# Nanobody mutations at the surface of a bacterial MORN repeat variant

The target is a bacterial MORN repeat variant, possibly a single domain of the full protein.

Target sequence: MEQSKPEDYVHYHKDGSVWARGQTRDGVPTGYWEWFRRDGVRMRSGYFERGEQVGEWTTYDRNGAIHKVTVIKPGKRS

Starting nanobody, numbered sequentially like the target: QVQLQESGGGLVQAGESLRLSCAASGGTSSLDIMGWFRQAPGKEREFVASIDAVDDDTYAMDFVKGRFTISRDNSKNTLYLQMNSLKPEDTAVYYCAASNKAPIDFKERWFNYWGQGTQVTVSS

The predicted pose of the binder on its target:
């Protein structure tokens, strides 16, 4: 069965600024994703594989500096 | 395992206020988002409001904007929904919900922890 190609996806805050962006495949998030505050400062970044969070996930403070880095290992989710 | 428990529901008259609480326990440091959904009799469960765990940024649906306020007490892992100017159409079971996934929209499927619900009944 052939998989569809990834498509760009953006979800917006009510004021029209970007809240989340990345790619989906068949409506399922994949690859690198970023989340933003209403002022455009990045809030979170990380990776999906077939809708599951994988790899490094980073949160950022309101100045854009790294706040916390979490490494998500396969099969280690609550 | 994250566990959620709602409280504060009840019977009130139209125009009155209620404050719902949701106590979260069992690994809450991993949560990315918390929120409230509601389900009226015979209807699908619908998103009401959410709060982001990183910096308490909030989002609420237009049908409750200006009347309901979501907030959180991080030191106690308690989520609140202040409901003012209640209308009979707000009658529903209200559910606390949370996710340790980074949601890409506010659909129900992104919330993987759920409370049992608390009934809110608004009489005319």
């Amino acid at each position: 069965m052939e998989q569809s190609k990834p498509e760009d996806y953006v979800h917006y805050h009510k004021d029209g600024s970007v809240w989340a962006r990345g790619q989906t495949r068949d409506g399922v998030p994949t690859g690198y994703w970023e989340w933003f505050r209403r002022d455009g400062v990045r809030m979170r970044s990380g990776y999906f594989e077939r809708g599951e969070q994988v790899g490094e996930w980073t949160t950022y403070d309101r100045n854009g500096a790294i706040h916390k880095v979490t490494v998500i290992k396969p099969g280690k989710r609550s | 395992q994250v566990q959620l428990q709602e409280s504060g529901g009840g019977l009130v008259q139209a125009g009155e206020s209620l404050r719902l609480s949701c106590a979260a326990s069992g690994g809450t440091s991993s949560l990315d988002i918390m929120g409230w959904f509601r389900q009226a009799p015979g209807k699908e469960r619908e998103f009401v409001a959410s709060i982001d765990a990183v910096d308490d940024d909030t989002y609420a649906m237009d049908f409750v904007k200006g009347r309901f306020t979501i907030s959180r007490d991080n030191s106690k892992n308690t989520l609140y929904l202040q409901m003012n100017s209640l209308k009979p159409e707000d009658t529903a079971v209200y559910y606390c919900a949370a996710s340790n996934k980074a949601p890409i929209d506010f659909k129900e499927r992104w919330f993987n922890y759920w409370g049992q619900g608390t009934q809110v009944t608004v009489s005319s």

All structures and binding effects described here come from computation, and none has been measured.

## The aromatic face and its margins

The first variant carries p.Asp105Glu in CDR3, where the aspartate only grazes the target's Tyr9, His11 and Trp19. Predicted affinity is essentially unchanged, and the starting sequence remains the working design. Glutamate brushes the same residues, so the extra reach, with the same charge, seems to add little.

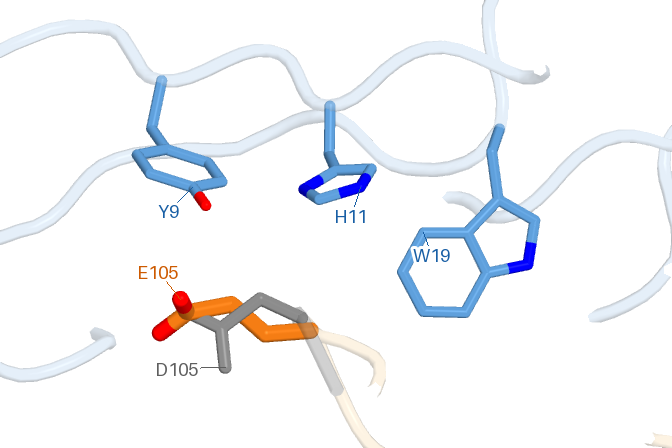
The p.Asp105Glu mutation beside target Tyr9, His11 and Trp19, with the old side chain in gray, the new one in orange and target residues in blue. Only one of the repeated predictions is pictured each time, with dashes for its possible hydrogen bonds; the text counts only contacts that most of the models share.

The next variant combines p.Asp55Gly and p.Ile104Leu. In CDR2, Asp55 forms salt bridges with the target's Arg37 and Arg62, while Ile104 in CDR3 rests against target Pro29, Trp33 and Phe48. The variant is expected to be a weaker binder and is dropped. It cannot be placed reliably on the target. Losing the charge or reshaping the hydrophobic side chain could each be responsible.

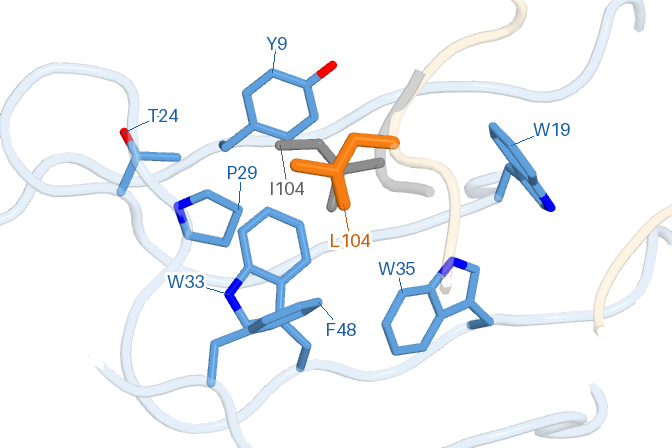
The p.Ile104Leu mutation among target Pro29, Trp33, Trp35 and Phe48.

In CDR1, p.Ser29Asp replaces a serine that has no consistent contact with the target. The mutation leaves predicted affinity about level and is not kept. The aspartate only skims target Lys68, probably too loosely for the opposite charges to matter.

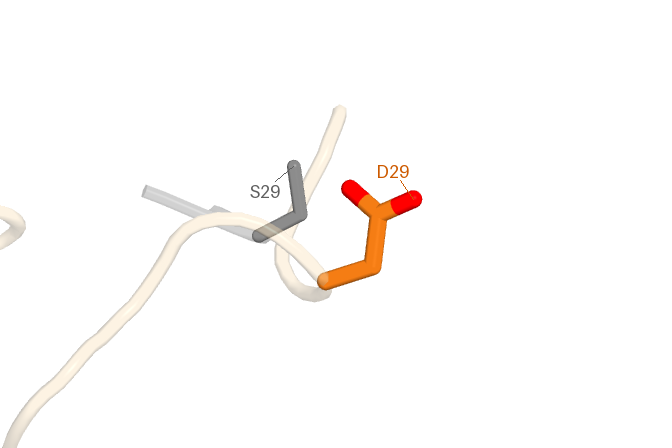
The p.Ser29Asp mutation, with no target residue near enough to be drawn.

Adjacent CDR3 residues change in p.Lys101Ser and p.Ala102Pro. Lys101 lightly touches target Glu52 and Gln53, while Ala102 lies against target Trp35 and Trp57 and has a backbone hydrogen bond to Gln53. The pair is predicted to stabilize the complex, and both mutations enter the working design. Ser101 now packs against Gln53. Pro102 loses the hydrogen bond but keeps the tryptophans and reaches target Arg44, and the binder's Pro103 gains a backbone hydrogen bond to target Trp19. Proline may suit the aromatic surface and stiffen the loop, although the two mutations are not separated here.

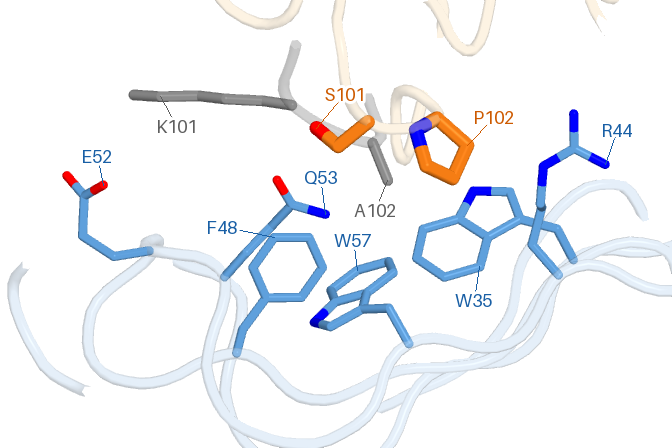
The p.Ala102Pro and p.Lys101Ser mutations near target Trp35, Arg44, Gln53 and Trp57.

Next, p.Ser101His and p.Ile104Gln alter the serine beside target Gln53 and the isoleucine on target Pro29, Trp33 and Phe48. Predicted affinity is much lower, and the variant is discarded. No dependable binding arrangement emerges. A polar amide plausibly fits the hydrophobic patch poorly, but the larger histidine may contribute too.

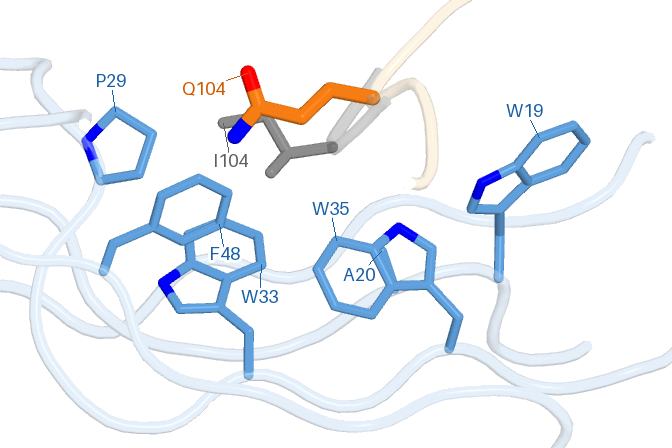
The p.Ile104Gln mutation near target Pro29, Trp33, Trp35 and Phe48.

## The CDR2 edge and the middle of CDR3

Within CDR2, p.Val54Leu accompanies p.Tyr59Gln. The binder's Val54 touches target Thr59 and His67, and its Tyr59 packs against target His13 and Arg38 while hydrogen bonding to the backbone of Lys14. This variant is expected to be a stronger binder and becomes the working design. Leu54 retains the contact with target Thr59, and Gln59 both touches and hydrogen bonds to target His13. A flexible amide may suit this polar loop better than a ring, though leucine could equally supply the gain.

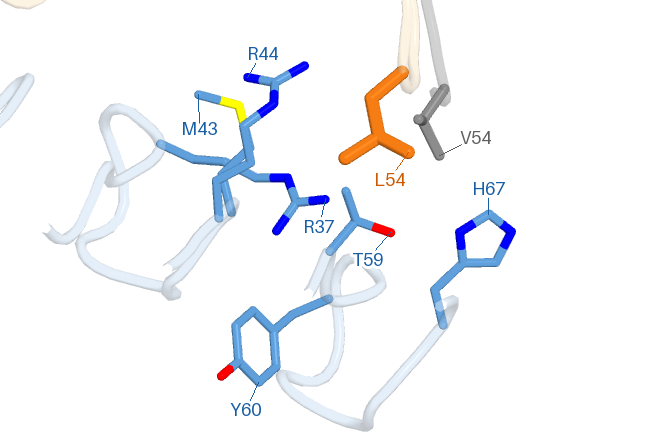
The p.Val54Leu mutation near target Met43, Thr59 and His67.

The mutations p.Gln59Tyr and p.Pro102Ala restore starting residues, removing the glutamine bonded to target His13 and the proline on target Trp35, Arg44 and Trp57. Together they are predicted to destabilize the complex severely, so neither is adopted. Tyr59 touches target His13 and Lys14 without the hydrogen bond, Ala102 no longer reaches Arg44, and the binder's Pro103 loses its hold on target Trp19. At least one of Gln59 and Pro102 therefore appears important.

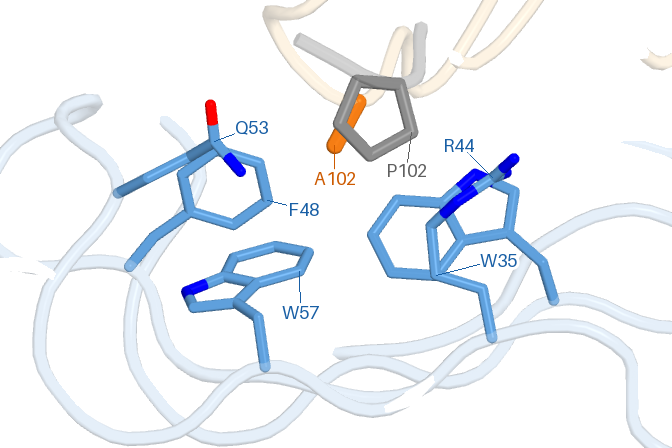
The p.Pro102Ala mutation near target Trp35, Arg44 and Trp57.

Another variant joins p.Thr58Ala to p.Asp105Phe. The backbone of Thr58 hydrogen bonds to target Arg38, and Asp105 now lies against target Tyr9 and His11, with a hydrogen bond to the tyrosine. A far weaker binder is expected, and the working design stands. The modelled complex is too uncertain to read contacts from. Phenylalanine cannot make the aspartate's hydrogen bond, but an effect of alanine on CDR2 cannot be excluded.

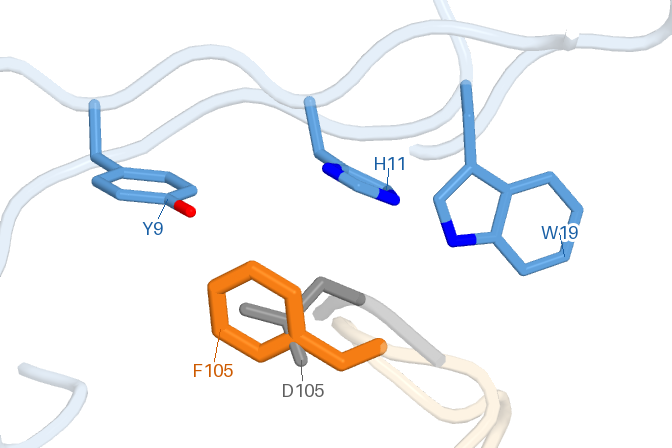
The p.Asp105Phe mutation beside target Tyr9, His11 and Trp19.

On its own, p.Asp105Pro replaces that same partner of target Tyr9 and His11. Predicted affinity falls steeply, and the mutation is rejected. Again the nanobody finds no trustworthy position. Proline removes the carboxylate that glutamate preserved and restricts the backbone, either of which might unsettle CDR3.

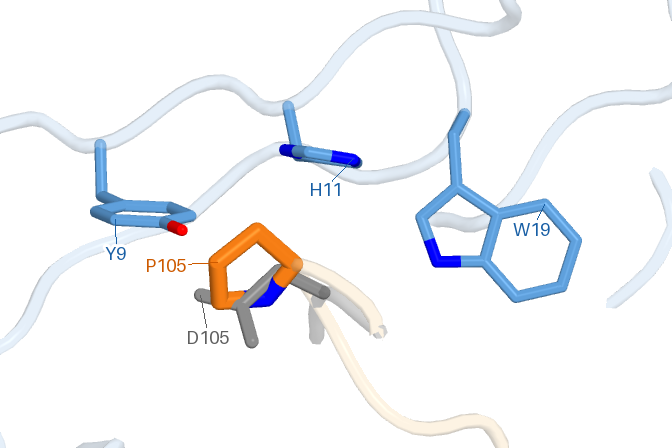
The p.Asp105Pro variant laid onto the earlier design's pose, near target Tyr9, His11 and Trp19.

The pair p.Asp57Pro and p.Ile104Tyr changes an aspartate salt-bridged to target Arg38 and an isoleucine now resting on target Tyr9, Pro29 and Trp33. The combination is predicted to destabilize the complex greatly and is set aside. Its binding geometry is unresolved. Proline could distort CDR2, or tyrosine could overfill the space that isoleucine occupies.

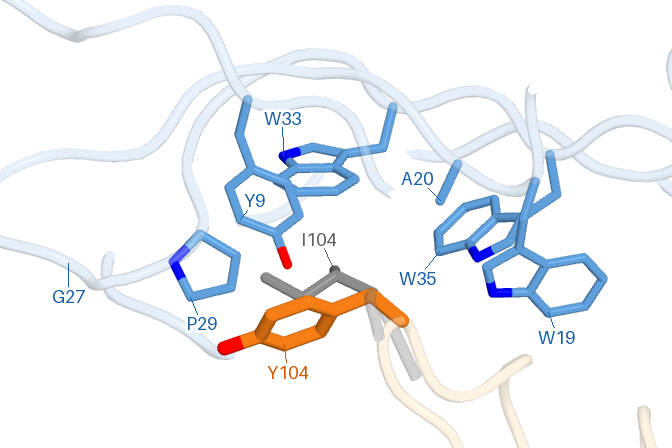
The p.Ile104Tyr mutation among target Tyr9, Trp19, Pro29 and Trp33.

With p.Asp57Trp, only the aspartate paired with target Arg38 changes. The result is expected to be a weaker binder, so aspartate stays. The new tryptophan lies against target Arg37, the salt bridge is gone, and the binder's Asp32 stops packing against target Arg44. Such a bulky ring may be hard to accommodate without shifting the neighbouring loops.

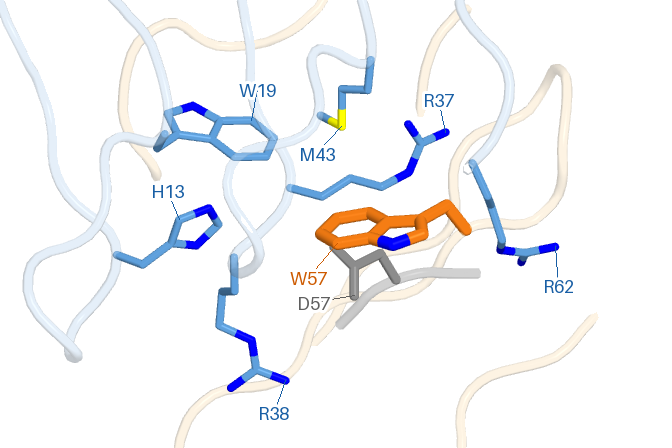
The p.Asp57Trp mutation near target His13, Arg37, Arg38 and Met43.

## The Pro29 loop and the tryptophan patch

Later in CDR3, p.Arg109Trp replaces an arginine that makes only glancing contact with target Gly27. No appreciable change in affinity is predicted, and the mutation is not retained. The tryptophan finds no lasting partner, which suggests that this position lies outside the important contacts.

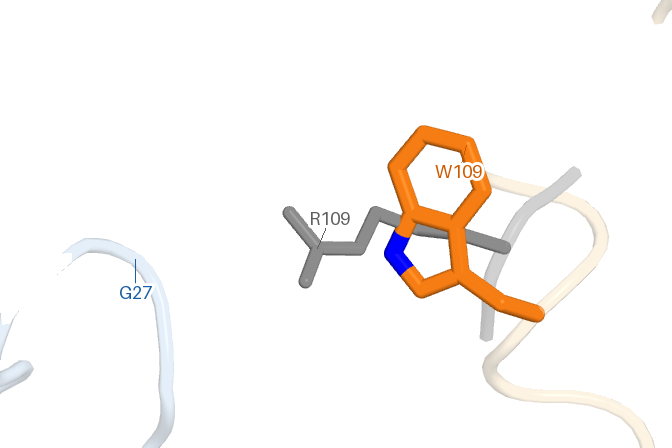
The p.Arg109Trp mutation near target Gly27.

The mutation p.Pro102Tyr exchanges the proline seated on target Trp35, Arg44 and Trp57. Predicted affinity is far lower, and proline is kept. Tyrosine touches target Trp19, Trp35, Met43 and Arg44 but leaves Trp57. Its new contacts evidently do not compensate, perhaps because the site favors a compact ring and a constrained backbone.

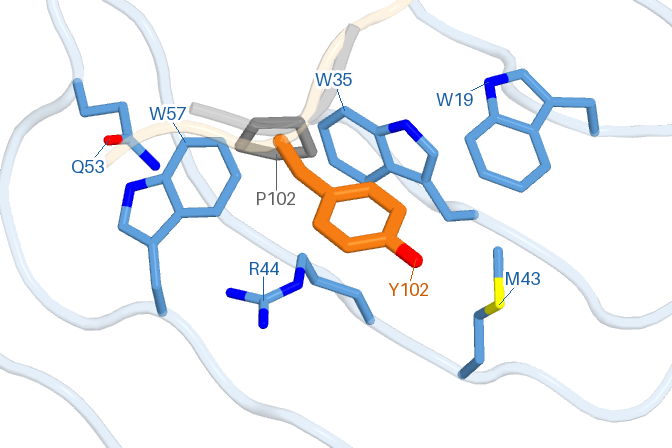
The p.Pro102Tyr mutation among target Trp19, Trp35, Met43, Arg44 and Trp57.

In p.Trp110Thr, the residue replaced is a CDR3 tryptophan that leans on target Pro29. This variant is expected to be a much weaker binder and goes no further. Threonine makes no persistent contact with the target. The broad indole ring probably provides a surface for Pro29 that a short side chain cannot, and it may also support the loop's shape.

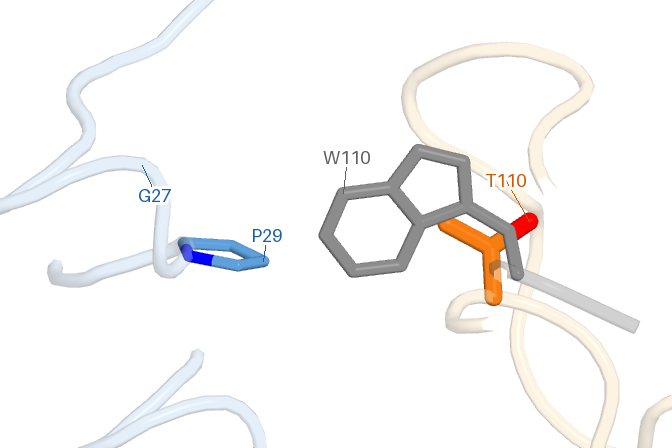
The p.Trp110Thr mutation near target Gly27 and Pro29.

## The arginine cluster and the flanks of CDR3

In CDR1, p.Asp32Gln replaces an aspartate that lies against target Arg44 and forms a salt bridge with it. Predicted affinity is higher, and the mutation joins the working design. Gln32 hydrogen bonds to Arg44, and the binder's Pro102 gains contact with target Gln53. Because the binder's Asp52 already pairs with Arg44, a longer, neutral partner may fit better than a second acid.

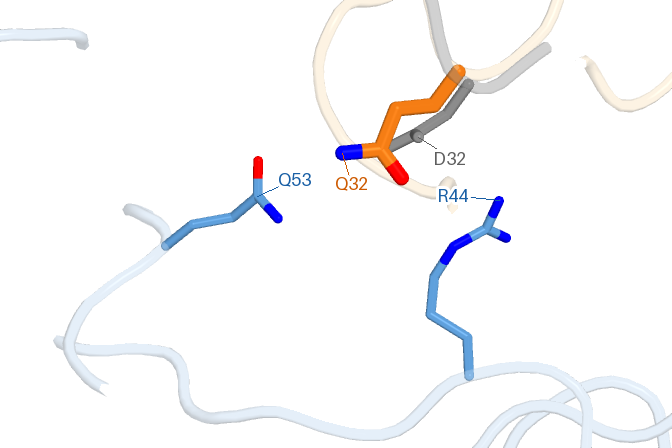
The p.Asp32Gln mutation near target Arg44 and Gln53.

The mutations p.Phe106Met and p.Trp110Met replace aromatic CDR3 residues, the first lying on target His11 and Trp19 and the second on target Pro29. They are predicted to destabilize the complex and are not carried forward. Met106 keeps only Trp19, Met110 loses steady contact, and the binder's Pro103 loses its backbone hydrogen bond to Trp19. Flexible chains seem to be poor substitutes for flat rings here, although each mutation's share is unknown.

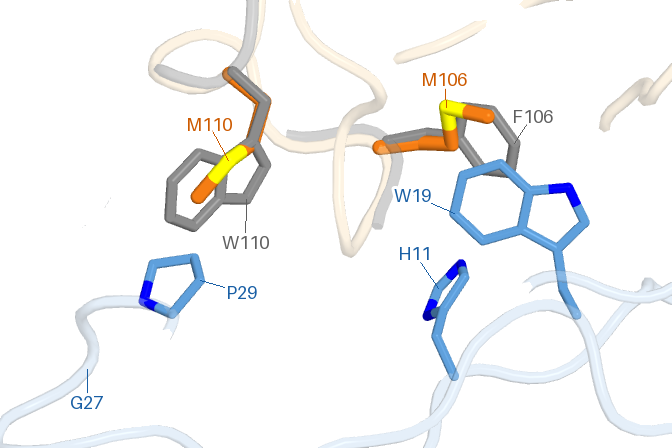
The p.Phe106Met and p.Trp110Met mutations near target His11, Trp19, Gly27 and Pro29.

By this stage, the aspartate changed in p.Asp57Tyr no longer pairs with target Arg38 and only brushes target Arg37 and Met43. Predicted affinity stays about the same, as does the working design. Tyrosine packs against target His13, Arg37 and Met43 and hydrogen bonds to the backbone of Arg38. Lost packing between the binder's Asp55 and target Arg62, and between its Pro103 and target Trp19, may offset these gains.

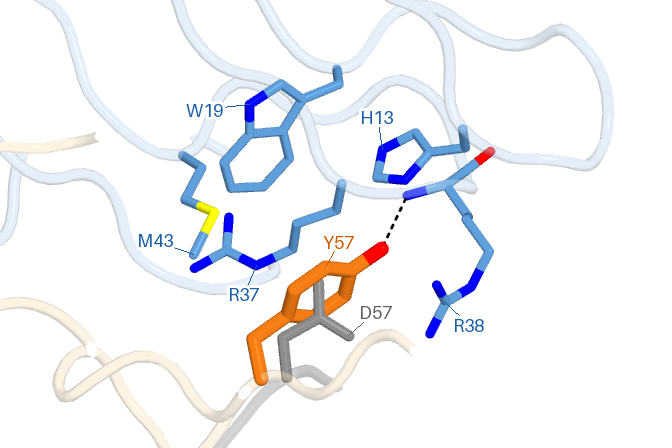
The p.Asp57Tyr mutation near target His13, Arg37, Arg38 and Met43.

The same loosely engaged aspartate, near target Arg37 and Met43, is replaced in p.Asp57Ser. A stronger binder is expected, and serine is adopted. Ser57 merely grazes Met43, while the binder's Gln32 adds a backbone hydrogen bond to target Arg44. The serine's own contacts do not explain the gain. A small, neutral residue may simply let its neighbours settle.

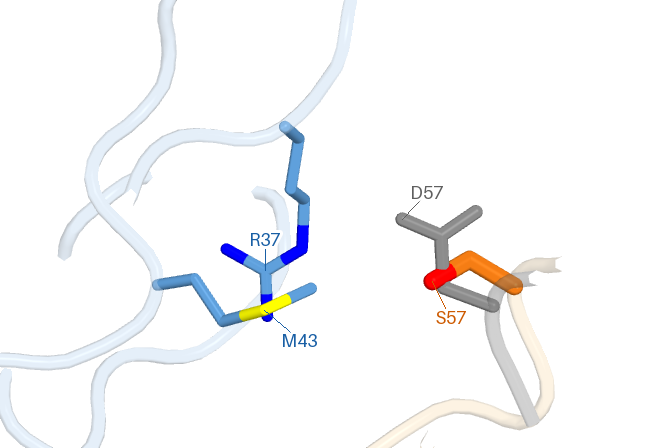
The p.Asp57Ser mutation near target Arg37 and Met43.

The mutation p.Ser101His, this time alone, replaces the serine that rests against target Gln53. Predicted affinity is lower, so serine remains. Histidine keeps the packing and adds a hydrogen bond to Gln53, so the contacts offer no explanation. The earlier pairing with p.Ile104Gln fared worse still, hinting that glutamine added its own cost, although the backgrounds differ.

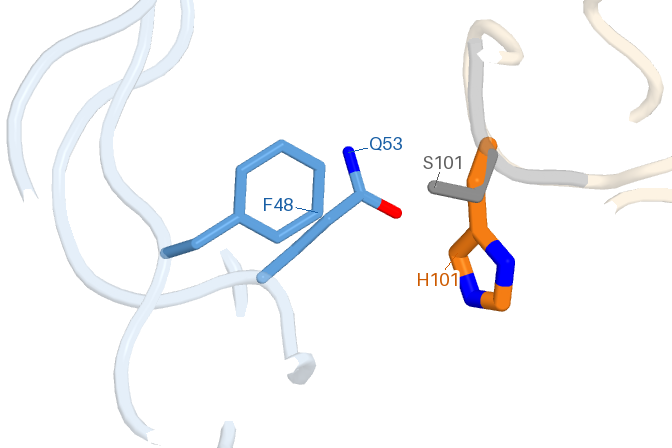
The p.Ser101His mutation near target Phe48 and Gln53.

## The interface as a whole

The best design carries p.Asp32Gln, p.Val54Leu, p.Asp57Ser, p.Tyr59Gln, p.Lys101Ser and p.Ala102Pro. It is expected to be a far stronger binder than the starting nanobody, and its interface is modelled with confidence.

Final sequence: QVQLQESGGGLVQAGESLRLSCAASGGTSSLQIMGWFRQAPGKEREFVASIDALDDSTQAMDFVKGRFTISRDNSKNTLYLQMNSLKPEDTAVYYCAASNSPPIDFKERWFNYWGQGTQVTVSS

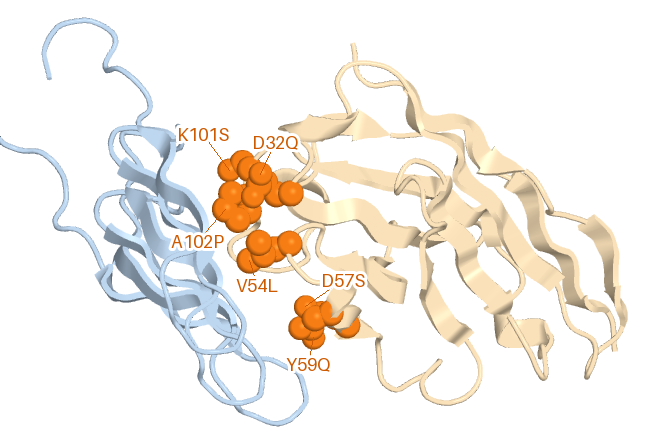
The whole final complex, with the target in pale blue, the binder in pale orange and side chains that differ from the start as orange spheres.

The predictions favor a closely fitted CDR3 on the target's aromatic face. The binder's Pro102 sits on target Trp35, Arg44 and Trp57, preceded by a small serine, and the backbone of its Pro103 hydrogen bonds to target Trp19 and Trp35. Ile104 covers target Tyr9, Pro29 and Trp33, and appears worth keeping, although it was only ever changed alongside another residue. Binder position 105 suits an acid near target Tyr9 and His11. Aromatic rings are favored at 110, against target Pro29, and probably at 106, against target His11 and Trp19.

At the basic edge, the favored design keeps the binder's Asp52 and Asp55 paired with target Arg44, Arg37 and Arg62, but uses neutral residues nearby: glutamine at 32 and serine at 57. Its Leu54 on target Met43 and Thr59 and its Gln59 at target His13 are supported as a pair.

The predictions argue against histidine at binder position 101, tyrosine at 102, proline at 105, tryptophan at 57 and loss of the ring at 110, while the changes tried at 29 and 109 make little difference. Added contacts alone are a poor guide on this target, where side chains that fit without disturbing their neighbours appear to do best.